A binder for this site on bacterial ribonuclease H faced a mixed chemical problem. The target's helices presented aromatic rings, which favor burial, beside charged groups, which favor water or an opposite charge, while an adjoining loop offered hydrogen-bonding partners. All structures and binding changes described here were predicted by computation, not observed.

Target sequence: MLIKQMQMRIVEENGVNYRLLISDGQTQADLIFNIESKELIISGDHDLSQFLSDNEFQLRRLLHNKRPDSYYVGFQLKFSMVDGKDIAAFNNRDNLVVKDHGRISVISRTEKNNLSEVYTDGSYDEKDQQGAYSILKKDLEGHYEAHEFTSALMDSSSIELQAVIKALEIYPGDLRIMTDSQYVRKGITEWMVHWKLNDWYTANGTKAKNVDQWLKLEQLCEGRRVEFGYVKAHNHHFENEYCDFLAREKREAMKLKT

Starting 79-residue minibinder: MTEEQLKNLRKVALVVVMDYIERGESPEELKMDVEQLLGDLSEDILNKMIGLKKYVGKSFDEIEKKVDELVEEIRKEKE

Modelled complex:
Amino acid sequence: MLIKQMQMRIVEENGVNYRLLISDGQTQADLIFNIESKELIISGDHDLSQFLSDNEFQLRRLLHNKRPDSYYVGFQLKFSMVDGKDIAAFNNRDNLVVKDHGRISVISRTEKNNLSEVYTDGSYDEKDQQGAYSILKKDLEGHYEAHEFTSALMDSSSIELQAVIKALEIYPGDLRIMTDSQYVRKGITEWMVHWKLNDWYTANGTKAKNVDQWLKLEQLCEGRRVEFGYVKAHNHHFENEYCDFLAREKREAMKLKT
Amino acid sequence: MTEEQLKNLRKVALVVVMDYIERGESPEELKMDVEQLLGDLSEDILNKMIGLKKYVGKSFDEIEKKVDELVEEIRKEKE
């Protein structure tokens, strides 16, 4: 029994119609899904589009069981299907294009794509109310470019989100943003759709936090391919650990300049 | 609270609790979802939600009834 792992990316919204790209790592299939009528159109004339069409019932069960409030432009999700079986599932811990680098030792790290990876991390000292963040780009040739910034933002979550925003400002092309922030991951994959549907209020009537930052992030993702990856914190991932180090060093350097 | 606001509160609370139970989220992850989606809740209600982890494997109807009870408590505290 072969489990086929794929990822979905929502790339366009037109009313209740969503354009989805589904990739198996080699090919992308183009789909349109209506979250109200449940109409599904699968386009393309390659093996992947044929696989999805042959297993359309499983794909529909997956899309119909997905919470409607998790449909928005920039959403990404890994999912699995078994060929010729009525079995499909979302892996919600992989709602982004997330490589759990702690688990990559079990699965080959040879998965390829053409996106530059940008790692982000924030550092905040509540005692001194001092923050910094770092951005570490790895190009397709494996060369690194680093940036460090001070921040006047008053908490770790806001600083971690600011690091992502800054990365998207510095690098305007297609890219993959890597973060160890559960706040950023859950905001992108789960919370933003709820906030947007509720005019950026929580369900009990308070204003959502960091609305301006979330709106800016959404704006910066328009018109390009942006993938979001999650890296498990403190799990011996070089780029993440180095990014964390750079952010801490920048913050500590601020203390020496008082 | 309007009828539409209460309907939305129930929907969001159910989503938060189902994610917690079905996805095996930690109490810390649940607290994040509550803060960001439901808003600030009393520690008593939050602890009751954390305790719903024991409902792993229970029917949807059983879980929904517990969520409805919590939603009513939230409504009463809001007043």

The binder's second helix lay against target Trp191, His194 and Trp195, and its end met the target loop around Asn204. Mutations were made in the binder; contact partners numbered 182 and above belong to the target.

## Variant 1

Carrying glutamine in place of Glu35 and tyrosine in place of Gly39, the complex was predicted to be far less stable than the starting one. No reliable pose emerged. Glutamine gave up the charge that paired with target Lys209, and tyrosine may have crowded the loop that glycine had only grazed.

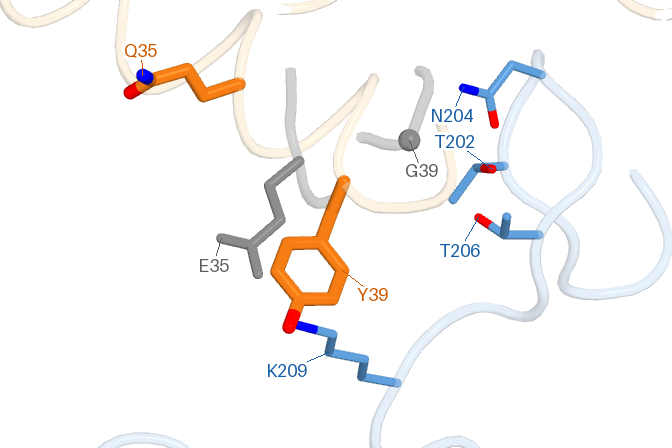
Tyr39 and Gln35 overlaid on the earlier pose near target Asn204 and Lys209, with old side chains gray, new ones orange and target residues blue. In every panel, a dashed line is a polar contact in that particular model; some don't hold up in repeat predictions, and the text doesn't count them.

## Variant 2

With aspartate in place of Glu29 and phenylalanine in place of Leu38, the binder was predicted to associate less readily than the best design so far. The shorter acid lost the salt bridge to target Arg185. Phe38 packed against Ala203 and Asn204, but the pose moved and the backbone hydrogen bond to Thr202 disappeared.

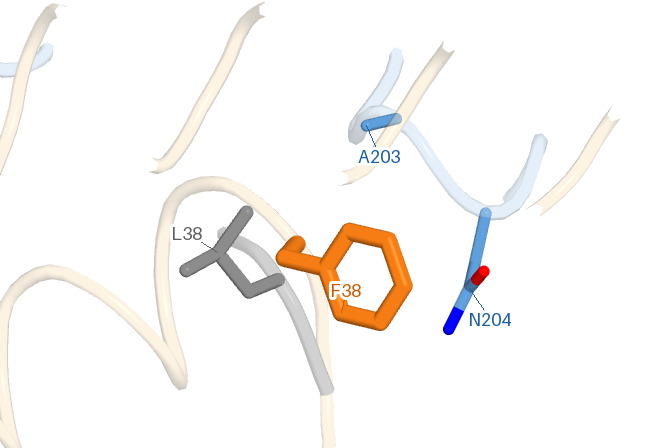
Phe38 beside target Ala203 and Asn204, with the old binder superimposed on the new pose.

## Variant 3

Alanine in place of both Arg23 and Glu29 gave a modelled binder that looked neither better nor worse. The pose shifted and the salt bridges to target Glu190 and Arg185 vanished, suggesting that these pairs together contributed little. The original residues stayed.

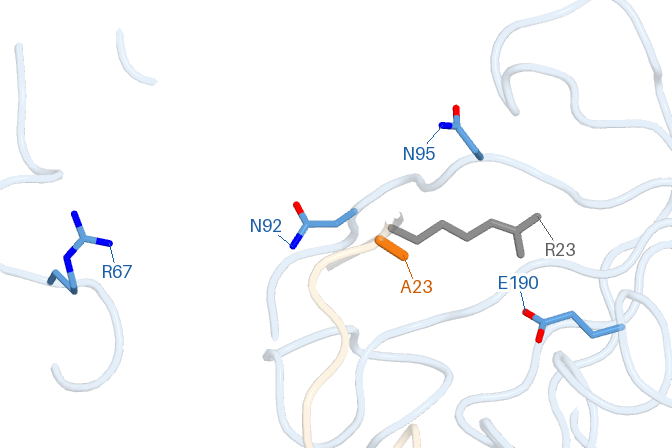
Alanine in place of Arg23, with target Arg67, Asn92, Asn95 and Glu190.

## Variant 4

Glutamine in place of Glu29 and leucine in place of Gln36 were predicted to be strongly detrimental. No dependable pose remained. Gln36 had rested against target Trp191 and Trp195, its backbone hydrogen-bonded to the latter. Since Glu29 had seemed dispensable, the branched, nonpolar leucine was the likelier cause.

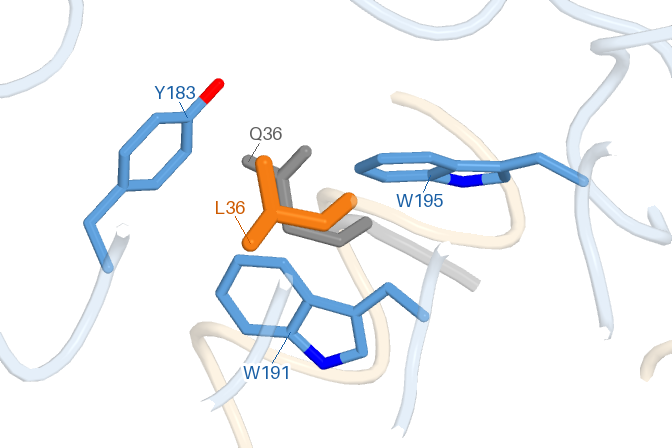
Leu36 overlaid on the earlier pose near target Tyr183, Trp191 and Trp195.

## Variant 5

With glycine in place of Met32 and serine in place of Leu37, predicted recognition of the target was far poorer. The complex could not be modelled with confidence. Met32 had covered target Gln182, Tyr183 and Trp191, and Leu37 had covered Trp191 and His194, so the small replacements probably stripped away much of the hydrophobic contact.

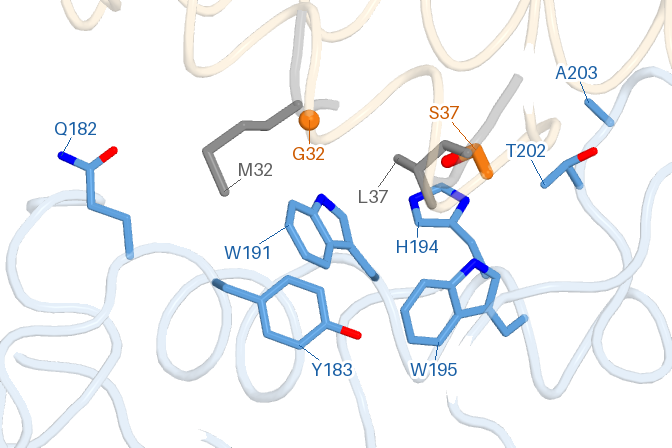
Ser37 and Gly32 overlaid on the earlier pose near target Tyr183, Trp191 and His194.

## Variant 6

Carrying asparagine in place of Gln36 and proline in place of Asp40, the complex appeared more stable in the model. The shorter amide preserved the contacts with both tryptophans. Pro40 kept the backbone hydrogen bond to target Asn204 and added packing on Thr206, while binder Leu9 gained contact with Asn204. Proline may also have stiffened the binder's loop, although neither mutation was tested alone. Both were carried forward in the new best design so far.

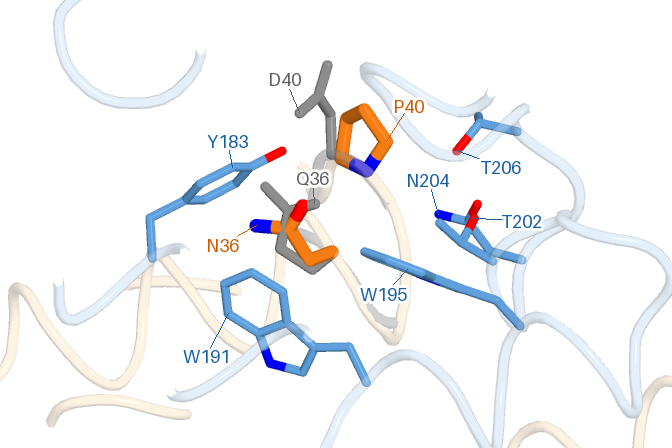
Asn36 and Pro40 with target Trp191, Trp195, Asn204 and Thr206.

## Variant 7

With aspartate in place of Met32 and tryptophan in place of Glu35, association was expected to occur much less readily than with the best design so far. No credible pose was found. A charge replaced the nonpolar contact with target Trp191, and the salt bridge to Lys209 became impossible; either could have been costly.

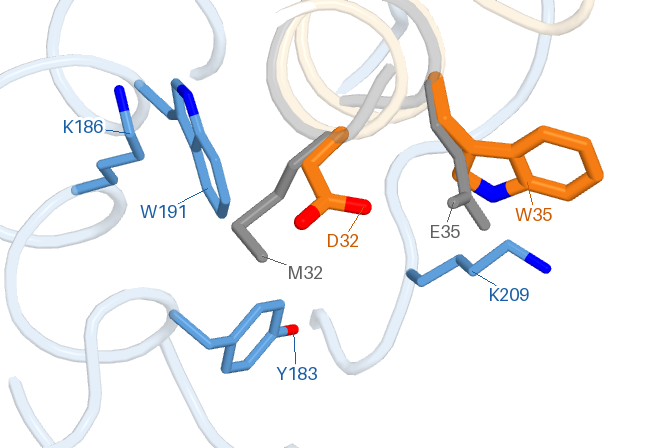
Asp32 and Trp35 overlaid on the earlier pose near target Trp191 and Lys209.

## Variant 8

Alanine in place of Met32 and phenylalanine in place of Leu37 made a far worse predicted binder. Both still touched target Trp191, and Phe37 kept His194 while reaching Glu190, but the pose moved. The contacts alone did not explain so large a loss.

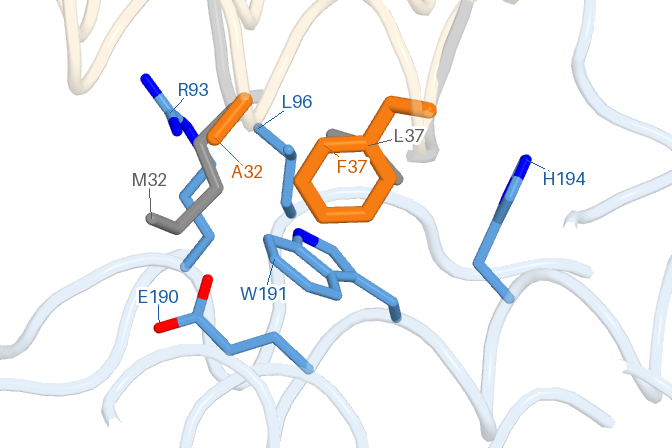
Phe37 and Ala32 near target Glu190, Trp191 and His194, with the old binder superimposed on the new pose.

## Variant 9

Tyrosine in place of Leu38 and alanine in place of Gly39 were computed to be detrimental. Both packed on target Asn204, and binder Glu29 regained its salt bridge to Arg185. In the shifted pose, however, Leu9 left the target loop, and residues 38 and 40 lost their backbone bonds to Asn204. Added bulk seemed to displace existing contacts.

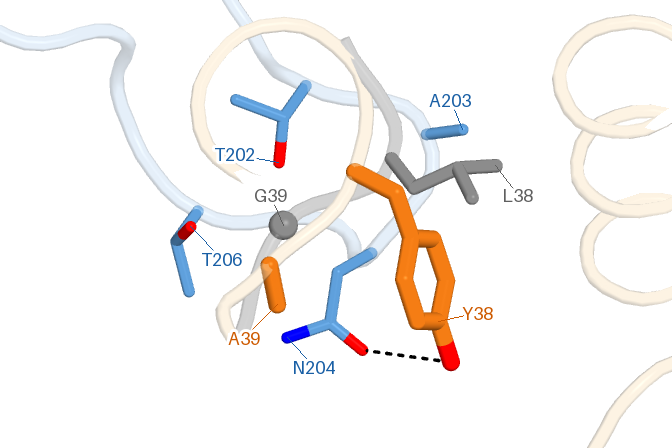
Tyr38 and Ala39 with target Thr202, Ala203, Asn204 and Thr206.

## Variant 10

With histidine in place of Asp33 and leucine in place of Asn36, modelled recognition was far poorer. No pose could be trusted. Asp33 had formed a salt bridge with target Lys186 and a hydrogen bond with Trp191, pairings poorly suited to histidine. Leucine again removed the amide beside the tryptophans.

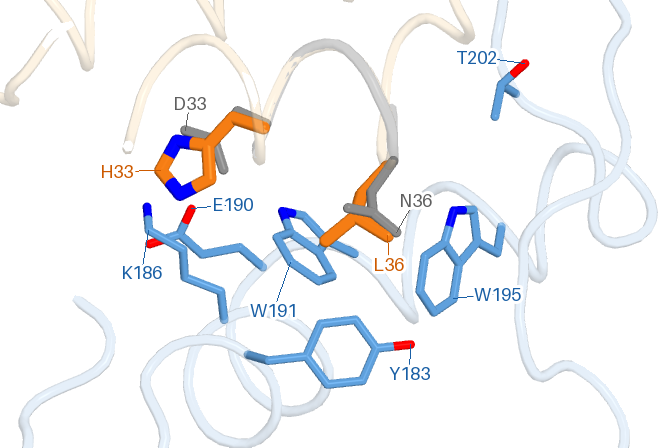
Leu36 and His33 overlaid on the earlier pose near target Lys186, Trp191 and Trp195.

## Variant 11

Carrying phenylalanine in place of Arg23 and lysine in place of Leu38, the complex was predicted to be much less stable. Its arrangement was uncertain. The salt bridge to target Glu190 had seemed expendable, so the trouble may have come from the new ring or from a positive charge where the binder's backbone met Thr202 and Asn204.

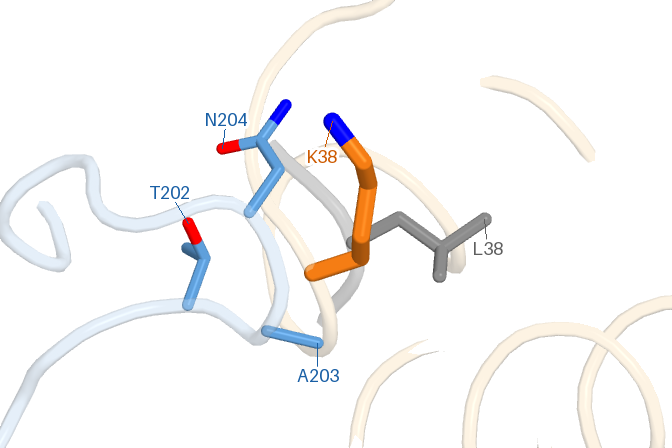
Lys38 overlaid on the earlier pose near target Thr202, Ala203 and Asn204.

## Variant 12

With methionine in place of Glu29 and glutamate in place of Leu38, the binder was expected to associate less readily. Met29 packed on target Gln182 and Lys186, where glutamate had only brushed Gln182. Glu38 kept its backbone bonds and added one to Ala203. Yet the pose shifted and binder Lys78 lost its hydrogen bond to Asn204, so new contacts did not guarantee improvement.

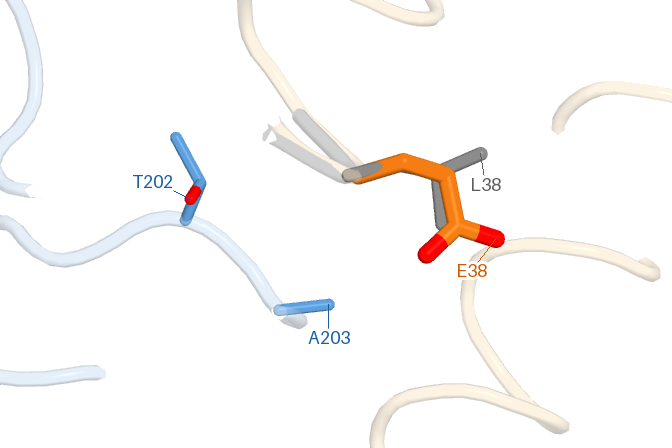
Glu38 with target Thr202 and Ala203.

## Variant 13

Phenylalanine in place of Leu37 and asparagine in place of Lys78 looked far worse for predicted binding. The ring again reached target Glu190 in a shifted pose, perhaps because it was too large for leucine's niche. Asn78 lost the hydrogen bond to the Asn204 backbone, and binder Glu35 lost its salt bridge to Lys209.

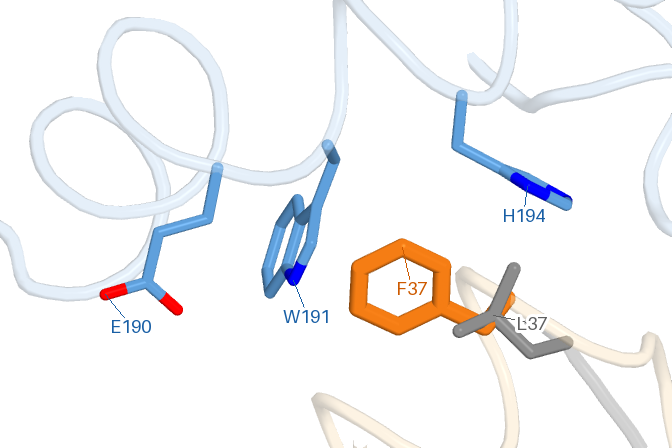
Phe37 near target Glu190, Trp191 and His194, with the old binder superimposed on the new pose.

## Variant 14

Glutamate in place of Val15 and asparagine in place of Asp44 were predicted to be beneficial. Valine had made no lasting target contact, whereas the longer, polar Glu15 hydrogen-bonded to target His194. Residue 44 lacked a steady contact in either form, making the new bond a plausible, though unisolated, explanation. This variant became the best design so far, and both mutations were kept.

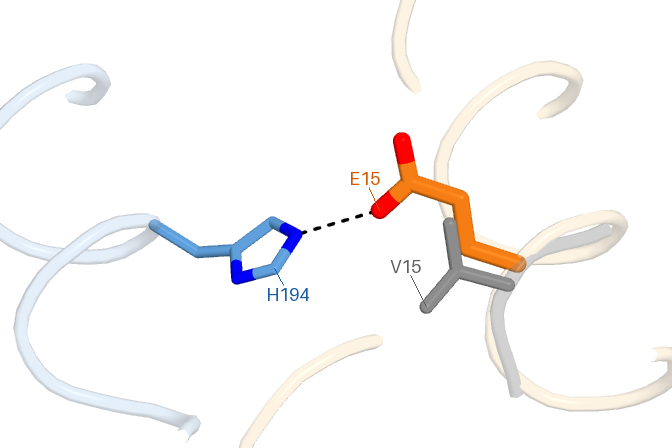
Glu15 with target His194.

## Variant 15

With lysine in place of Met32 and aspartate in place of Asn36, computed recognition was far poorer than in the best design so far. No convincing pose formed. Both mutations put charges where neutral side chains had packed against target aromatic rings, probably making burial expensive.

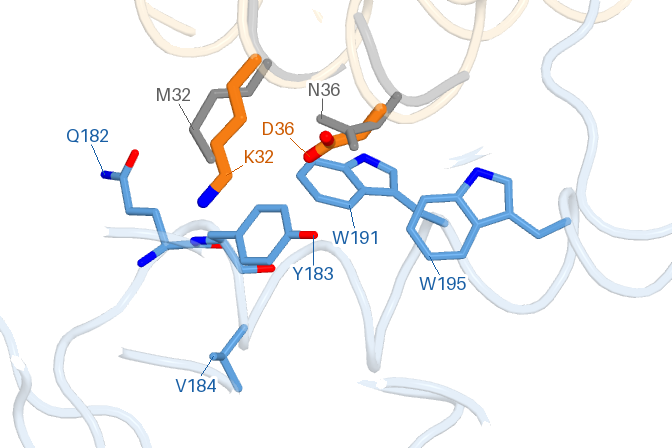
Asp36 and Lys32 overlaid on the earlier pose near target Tyr183, Trp191 and Trp195.

## Variant 16

Carrying leucine in place of Asn36 and histidine in place of Gly39, the modelled complex appeared far less stable. It again lacked a reliable pose. Leucine removed the amide beside target Trp191 and Trp195, and histidine, like tyrosine earlier, may have needed more room than the target loop allowed.

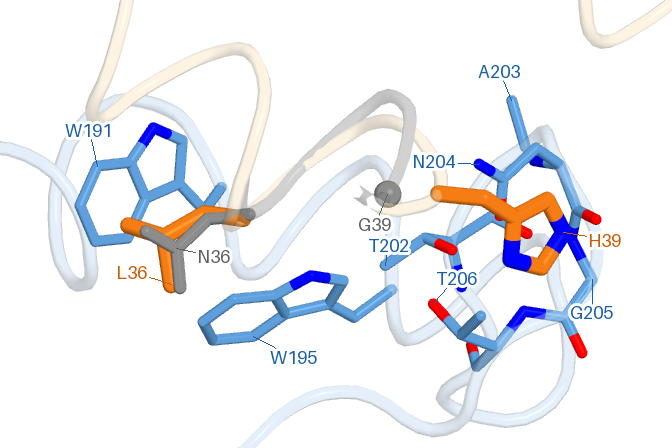
Leu36 and His39 overlaid on the earlier pose near target Trp191, Trp195 and Asn204.

## Variant 17

With tyrosine in place of Leu9 and methionine in place of Leu38, the binder was predicted to associate less readily. Tyr9 preserved the packing on target Ala203 and Asn204, but Met38 lost the backbone bond to Thr202. Binder Pro40 and Lys78 also lost their loop contacts, suggesting that this network depended on neighboring side-chain shape.

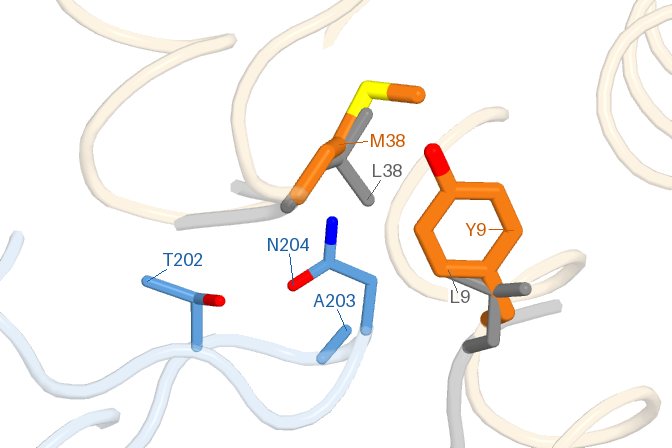
Met38 and Tyr9 with target Thr202, Ala203 and Asn204.

## What the target favored

The best design overall was variant 14, carrying Glu15, Asn36, Pro40 and Asn44. Its interface was modelled with confidence, and its predicted binding was far better than at the start.

Final sequence: MTEEQLKNLRKVALEVVMDYIERGESPEELKMDVENLLGPLSENILNKMIGLKKYVGKSFDEIEKKVDELVEEIRKEKE

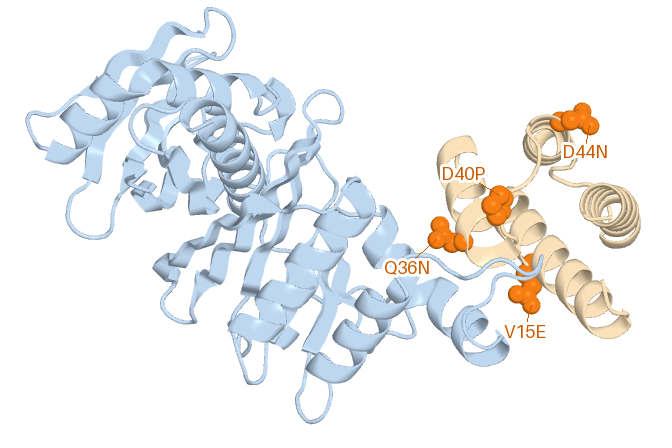
The whole final complex, with the target pale blue, the binder pale orange and side chains that differ from the start as orange spheres.

Because mutations came in pairs, individual preferences remained inferences. The predictions favored medium-sized nonpolar side chains, Met32 and Leu37, around target Trp191, and a neutral amide at binder position 36 beside Trp195. Along the target loop they favored Leu38, a compact Gly39 and Pro40, supported by Leu9 and Lys78. Acids suited binder positions 15, 33 and 35, facing target His194, Lys186 and Lys209, whereas the salt bridges from Arg23 and Glu29 appeared optional.

The predictions argued against small or charged residues at binder position 32, serine or phenylalanine at 37, leucine or aspartate at 36, and added bulk at 39. Every variant that replaced Leu38 also fared worse, even when it gained contacts.